# Nanobody variants against a Paenibacillus DUF3168 protein

The target was a DUF3168 domain-containing protein from an unclassified Paenibacillus.

Target sequence: MKAIMPTQTALYNFLKGNATLISKVKGVFDEVPQDQAFPYVVFGEFTSTPYKTFGRGGENVEAVIWVCSRYKGFKEAIDIGGVITELLDGDVDTKLTIAGYEHVMTKYKSAQTQRDNDGTTRYAILTFDILVQKQ

Starting nanobody, numbered sequentially along the chain: QVKLQESGGGLVQPGGSLRLSCASSVPISELFGMGWYRQAPGKQRELVAGILVGGITDYADSVKGRFTISRDDAKNTVFLQMNSLTTEDTAVYYCNAIFFDETGVLEYWGQGTQVTVSS

In silico complex, binder last:
Amino acid sequence: MKAIMPTQTALYNFLKGNATLISKVKGVFDEVPQDQAFPYVVFGEFTSTPYKTFGRGGENVEAVIWVCSRYKGFKEAIDIGGVITELLDGDVDTKLTIAGYEHVMTKYKSAQTQRDNDGTTRYAILTFDILVQKQ
Amino acid sequence: QVKLQESGGGLVQPGGSLRLSCASSVPISELFGMGWYRQAPGKQRELVAGILVGGITDYADSVKGRFTISRDDAKNTVFLQMNSLTTEDTAVYYCNAIFFDETGVLEYWGQGTQVTVSS
């Protein structure tokens, strides 16, 4: 669990610092404000699994990222999800600054679309594995 | 299944050099990392050196500056260059590979190669 908050903070800073993404959304959030305008990005569940390599401990942080949209159809959610995926799916080439850890790589794991219960909100739900080692 | 084959061990005089090789049955670009461990008689197995995807390396303090780990993706092989050898480097050297897949972390080991440093 020690790597979860540093990793979420790094993802927040990385996504919020990207001009293309920020031009397409009304915000990037951990907790969505009341009455937040669509579309937006919000962090979902984070899961951490420890591993050891070569005398150092590390964590695999599984990060879930939600794109939330009120566009009629999935086009907007998928387009924004594509931007996020392109930004993060760099294996060893995309470097996140994660306090107290070396970022080893990011792996794109999966994506799915979903509607909410009333059918008005469309989601793109993205999952990444972020592999880190203690400094 | 990842199969690892070590080579390059042998007998060498103190101050000498050896280069160990570890060939992998799968492309090493698909592995999370590869490394070398050693076990001397009466001692526990210990890390010597490791190299991760992206080129991050780790060395045991006892070998820093003398040993160099490297990888050659085209040859599908990891190397350990061992310089300035002493009798304390005498051990069986094991190649290790780390693979991540949907089931988690998997480790693979070679059979080992003997390095003996003596006069």

All structures were computed, and each change in binding reflects how a prediction rated the variant's interface rather than a measurement.

## I to L at position 51, G to D at 54, F to Y at 100

This variant ranked worse than its parent, the starting nanobody. In CDR2, L51 remained peripheral, while D54 packed on target V92 and V104 and formed a salt bridge with K95, though near the like-charged target E102. In CDR3, Y100 hydrogen-bonded to target N60 and D129 but gave up the phenylalanine's packing on Y51. The new polar bonds may not have repaid that loss and the repulsion.

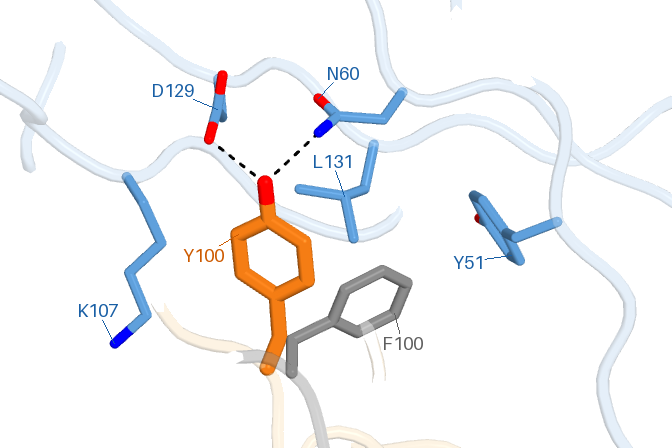
F to Y at position 100 near target Y51, N60 and D129, with the old side chain gray, the new one orange and target residues blue. Only one of the repeated predictions is pictured each time, with dashes for its possible hydrogen bonds; some don't hold up in repeat predictions, and the text doesn't count them.

## I to R at position 51, L to Y at 52, I to D at 56, F to Q at 100

The variant scored far below the parent and could not be placed reliably on the target. Binder L52 had packed on target F54, V104 and Q133, and binder F100 on target Y51 and L131. Disturbing both hydrophobic contacts while adding charges to CDR2 was a plausible cause.

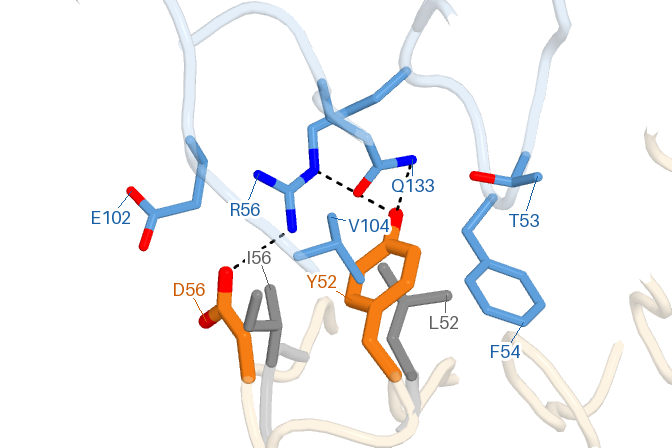
L to Y at position 52 and I to D at 56, near target F54, R56 and V104.

## G to R at position 33, G to R at 54, D to N at 58, I to L at 98

These swaps ranked worse, leaving the binding geometry uncertain. Binder D58 had formed a salt bridge with target R56, which neutral asparagine cannot do, and binder I98 had packed on target T53 and F54. Long arginines may also have fitted poorly where glycines had skirted the target.

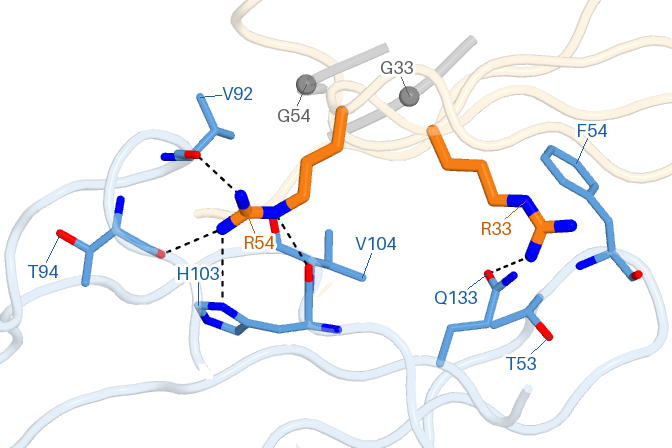
G to R at positions 33 and 54, near target F54, V92 and V104.

## G to K at position 35, L to Q at 52, I to D at 56, F to L at 100

Predicted binding was far weaker, with no trustworthy model of the complex. Binder positions 35 and 52 had both bordered target F54, and their new charged or polar groups probably suited its ring poorly. Binder position 100 also lost its aromatic surface.

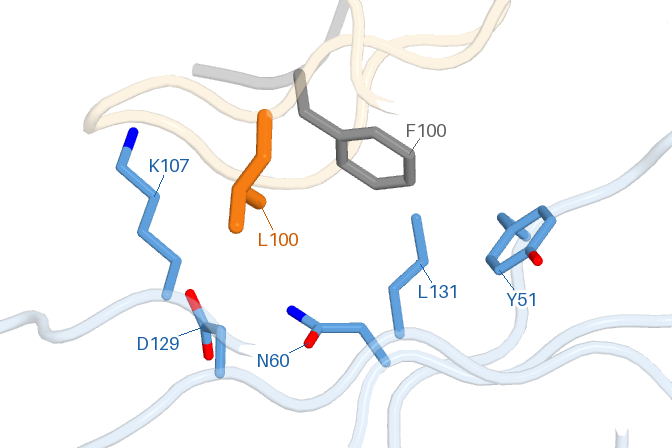
F to L at position 100, near target Y51 and L131.

## L to F at position 52, D to N at 58, N to R at 96

The variant scored level with the parent, which was retained. Binder F52 kept target F54 and Q133, trading V104 for T53 and R56. Binder N58 exchanged the salt bridge to target R56 for a hydrogen bond to the F54 backbone, and binder R96 packed on that residue. The salt bridge thus seemed dispensable in this combination.

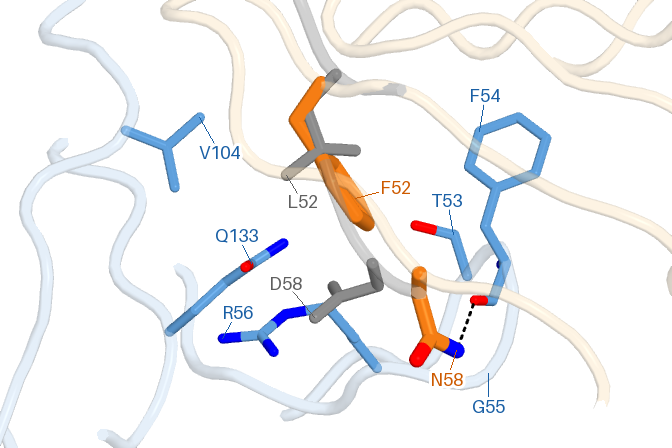
L to F at position 52 and D to N at 58, near target F54 and R56.

## G to M at position 33, G to I at 35, I to V at 51, N to I at 96

This set ranked far worse and yielded no dependable binding mode. All four original residues had only grazed target F54. Although the replacements were hydrophobic, filling in the two CDR1 glycines may have taken away the room its ring needed.

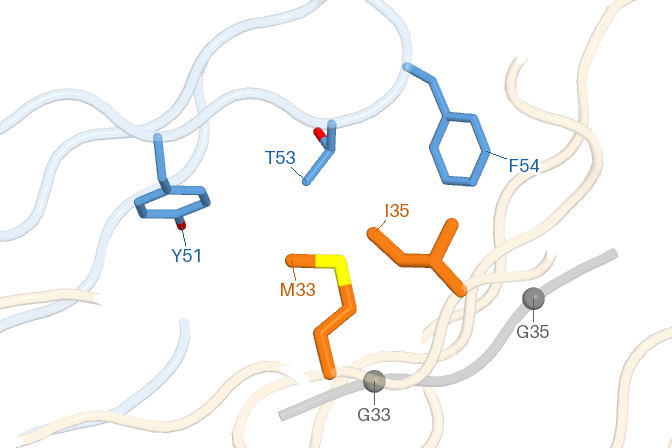
G to M at position 33 and G to I at 35, near target F54.

## F to D at position 32, G to P at 33, V to L at 105

The score fell far below the parent's, and the nanobody's placement was unresolved. In CDR1, F32 had covered target Y51, T53, V104, M105 and L131. A small, charged aspartate is a poor match for that largely nonpolar patch, and proline may have distorted the loop.

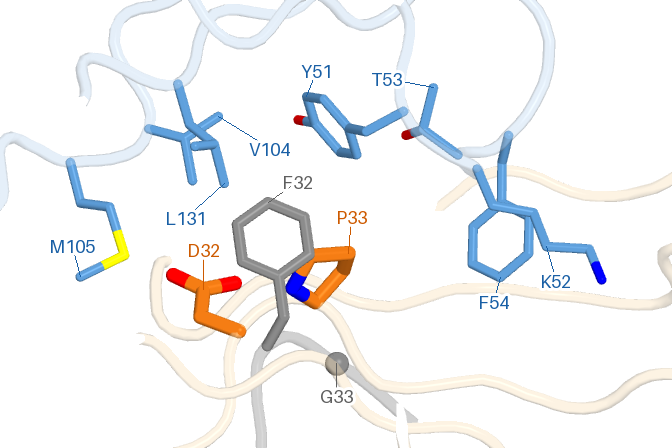
F to D at position 32 and G to P at 33, near target Y51, F54 and L131.

## F to D at position 32, G to I at 54, I to E at 98

The variant was predicted to bind far more weakly, again without a credible complex. Binder F32 and I98 had both packed against the target around T53. Acids in their place probably removed hydrophobic contact and would be costly to bury.

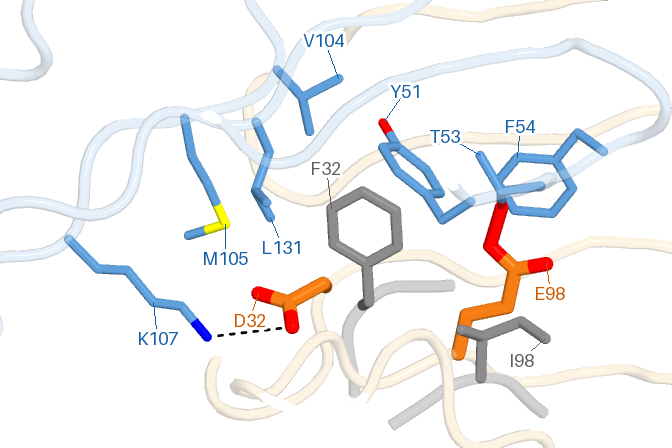
F to D at position 32 and I to E at 98, near target T53, F54 and L131.

## V to F at position 105

This single swap ranked far better and became the parent. The CDR3 valine had hardly reached target Y51, whereas phenylalanine packed on Y51, T53 and L131. The larger ring apparently extended coverage of the patch beside binder F32, outweighing a lost contact between binder V53 and target V92.

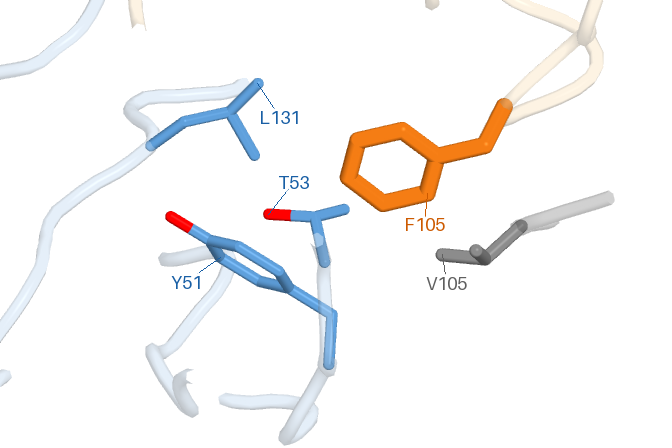
V to F at position 105, beside target Y51, T53 and L131.

## T to S at position 103

The ranking was essentially unchanged, so the parent stayed. Neither side chain at this CDR3 position made lasting contact with the target.

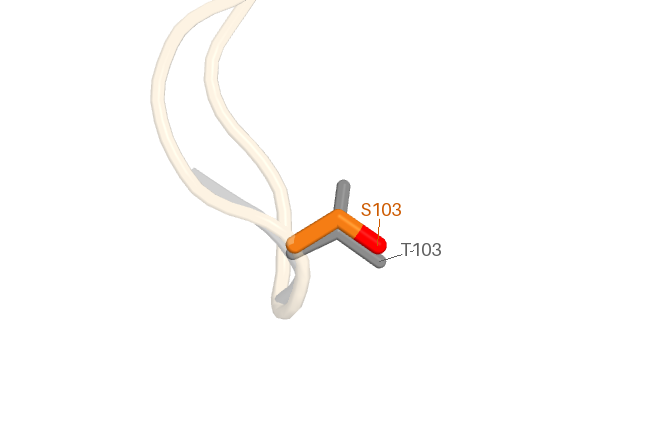
T to S at position 103, with no target residue close enough to draw.

## L to W at position 31, G to Y at 33, L to G at 52

These swaps scored far below the parent, and the prediction settled on no clear arrangement. Glycine removed the binder side chain that had packed on target F54, V104 and Q133. The two large aromatics may also have crowded CDR1, where the original residues had brushed target M105 and F54.

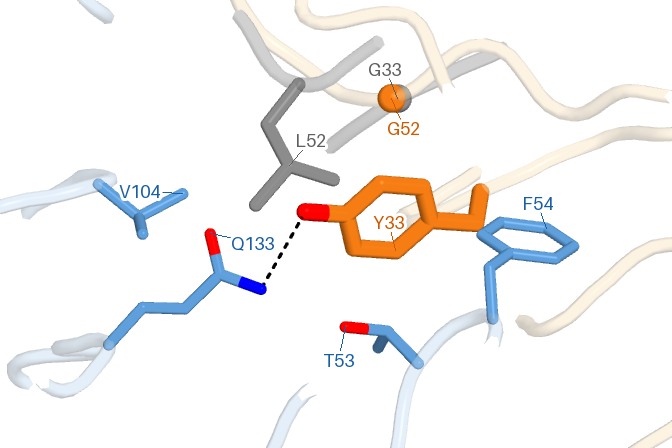
L to G at position 52 and G to Y at 33, near target F54 and V104.

## S to R at position 29, G to N at 54, E to L at 102

Predicted binding was tighter, and all three swaps were carried forward. Binder N54 hydrogen-bonded to the backbone of target H103 and packed on V104, where glycine had only skimmed K95. Unlike the earlier aspartate, it brought no negative charge near target E102. Binder L102 packed on target K109, which the glutamate had scarcely met, while binder R29 just reached target V92. No swap could be credited separately.

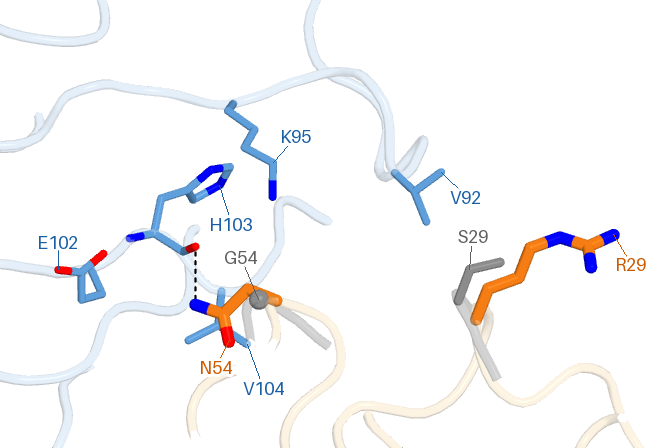
G to N at position 54 and S to R at 29, near target V92, H103 and V104.

## F to Y at position 32, M to I at 34, L to H at 52

The variant ranked worse than the new parent. Binder Y32 kept the phenylalanine's packing and added hydrogen bonds to target Y51 and Q133. Binder H52 bonded to target T53 but lost V104, and binder I34 stayed marginal. Burying polar groups here may have cost more than their bonds returned.

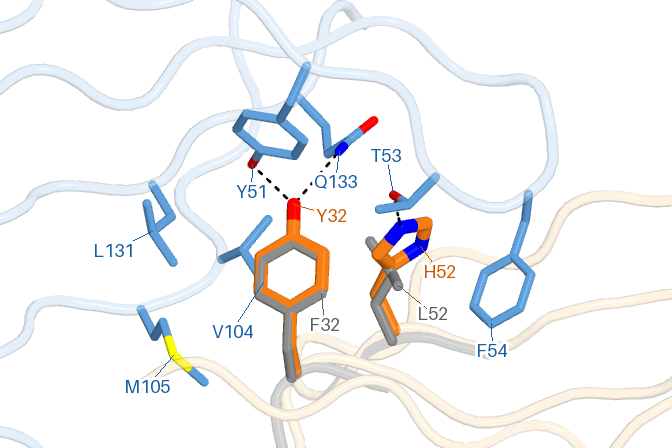
F to Y at position 32 and L to H at 52, near target Y51, T53 and Q133.

## I to R at position 56

This swap scored on a par with the parent and was not kept. The CDR2 arginine preserved packing on target R56 and E102, adding a salt bridge to E102 and a hydrogen bond to the target K134 backbone. Repulsion from target R56 may have cancelled those gains.

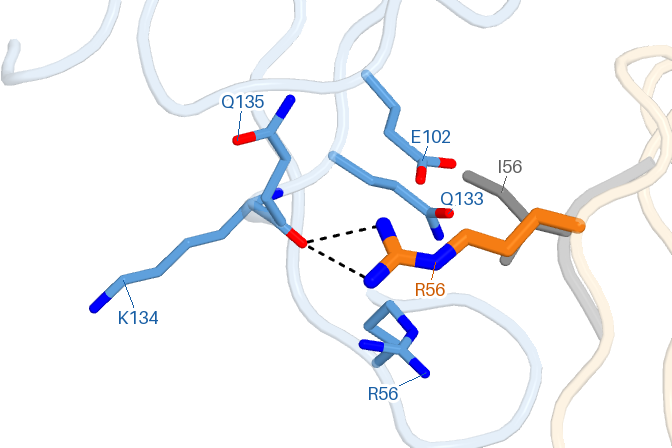
I to R at position 56, near target R56, E102 and K134.

## M to N at position 34, I to E at 98, F to D at 100

The variant ranked far worse. Binder F100 had by now been packing on target K107, D129 and L131; aspartate gained a backbone hydrogen bond to K107 but sat near the like-charged D129. Binder E98 bonded to target T53 while placing a charge against F54, and binder N34 remained peripheral. The poorly matched acids probably outweighed the added contacts, including those of binder L102.

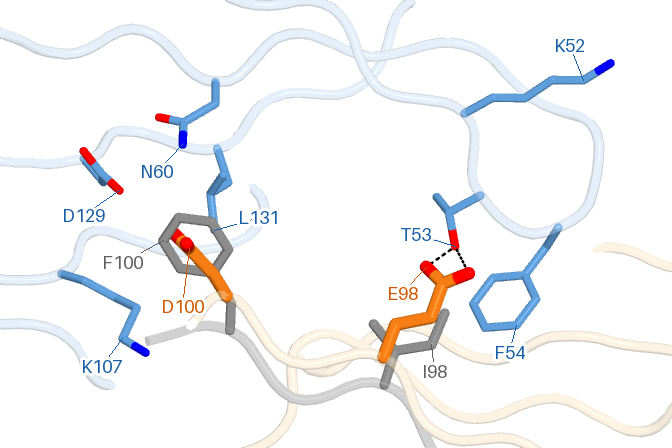
F to D at position 100 and I to E at 98, near target F54, K107 and D129.

## T to S at position 103

On the current parent, this swap again left the score about the same and was dropped. With or without its methyl group, the binder residue had no stable target contact.

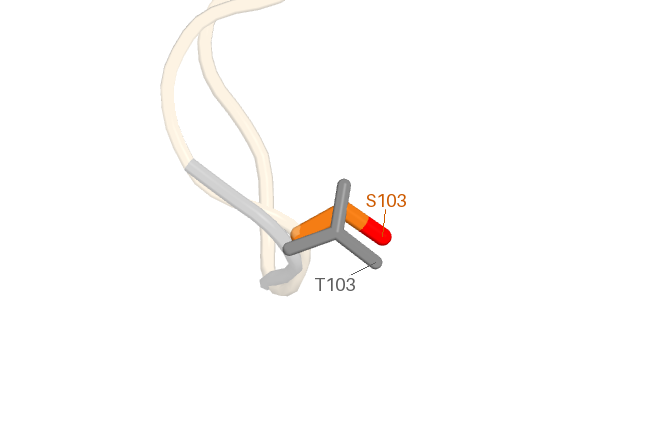
T to S at position 103, with no target residue in drawing range.

## R to F at position 29, L to I at 52, I to V at 98, F to Y at 100

Together these scored below the parent. Binder I52 lost target Q133, the shorter binder V98 lost target T53, and binder F29 made no persistent contact. Binder Y100 again hydrogen-bonded to target N60 and D129, which apparently did not offset thinner packing elsewhere.

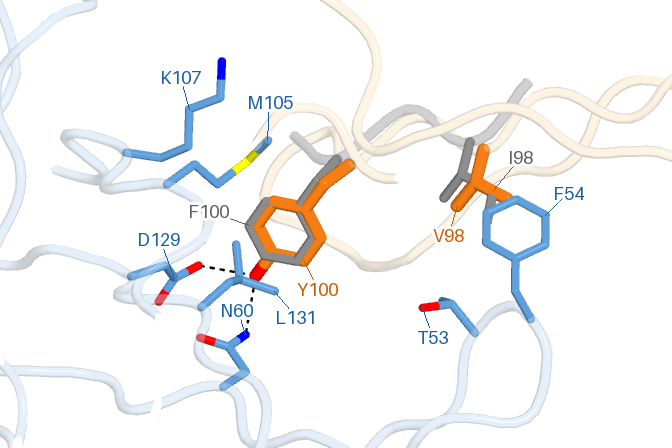
F to Y at position 100 and I to V at 98, near target T53, N60 and D129.

## E to K at position 30, I to R at 56, F to W at 100, F to Q at 105

The variant ranked better than the parent, and all four swaps were kept. Binder W100 spanned target Y51, N60, K107 and L131, with a backbone hydrogen bond to K107. Binder F105, by then packing only on target Y51, gave way to a glutamine that hydrogen-bonded to target T53 and the K52 backbone. Tryptophan may have taken over the cover of Y51, freeing position 105 for polar contacts.

Binder R56 bonded to target Q133 and the K134 backbone, still near the like-charged target R56. Binder K30 lightly touched target G90 and M105, and binder I98 lost target T53. Arginine alone had made no difference, and the other swaps were not isolated.

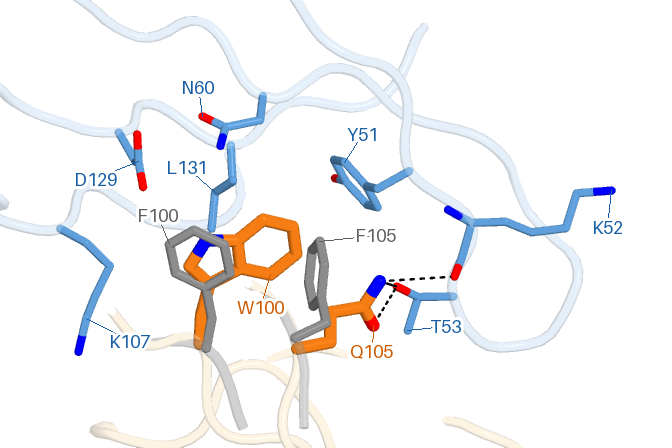
F to W at position 100 and F to Q at 105, near target Y51, T53 and K107.

## The resulting design

That last variant was the best overall, ranking far better than the start with a confidently predicted interface.

Final sequence: QVKLQESGGGLVQPGGSLRLSCASSVPIRKLFGMGWYRQAPGKQRELVAGILVNGRTDYADSVKGRFTISRDDAKNTVFLQMNSLTTEDTAVYYCNAIFWDLTGQLEYWGQGTQVTVSS

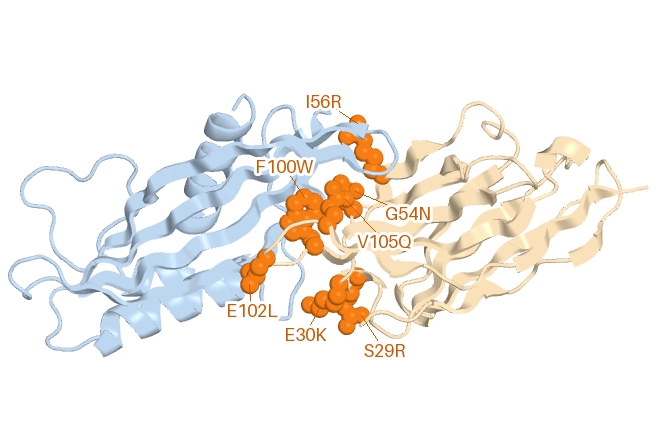
The final complex, with the target pale blue, the binder pale orange and side chains that differ from the start as orange spheres.

## What the predictions favored

The predictions favored hydrophobic cover of two neighboring target features. Target F54 lay against binder framework residues Y37 and L47, together with L52 and I98. The strand surface around target Y51, T53, V104, M105 and L131 was covered by binder F32, with a large aromatic at binder position 100 reaching toward target K107.

At binder position 105, phenylalanine gave the only gain traced to a single swap, although glutamine served alongside W100. Around the core, the best design used binder N54, R56 and Q105 to hydrogen-bond to the target backbone, L102 to pack on target K109, and D58 to pair with target R56.

The changes to avoid, inferred from combined swaps, were acids at binder positions 32, 98 and 100, replacement of the glycines at 33 and 35, and small or polar residues at 52. Extra hydrogen bonds did not by themselves ensure a better rank; the predictions favored them when the hydrophobic core stayed covered.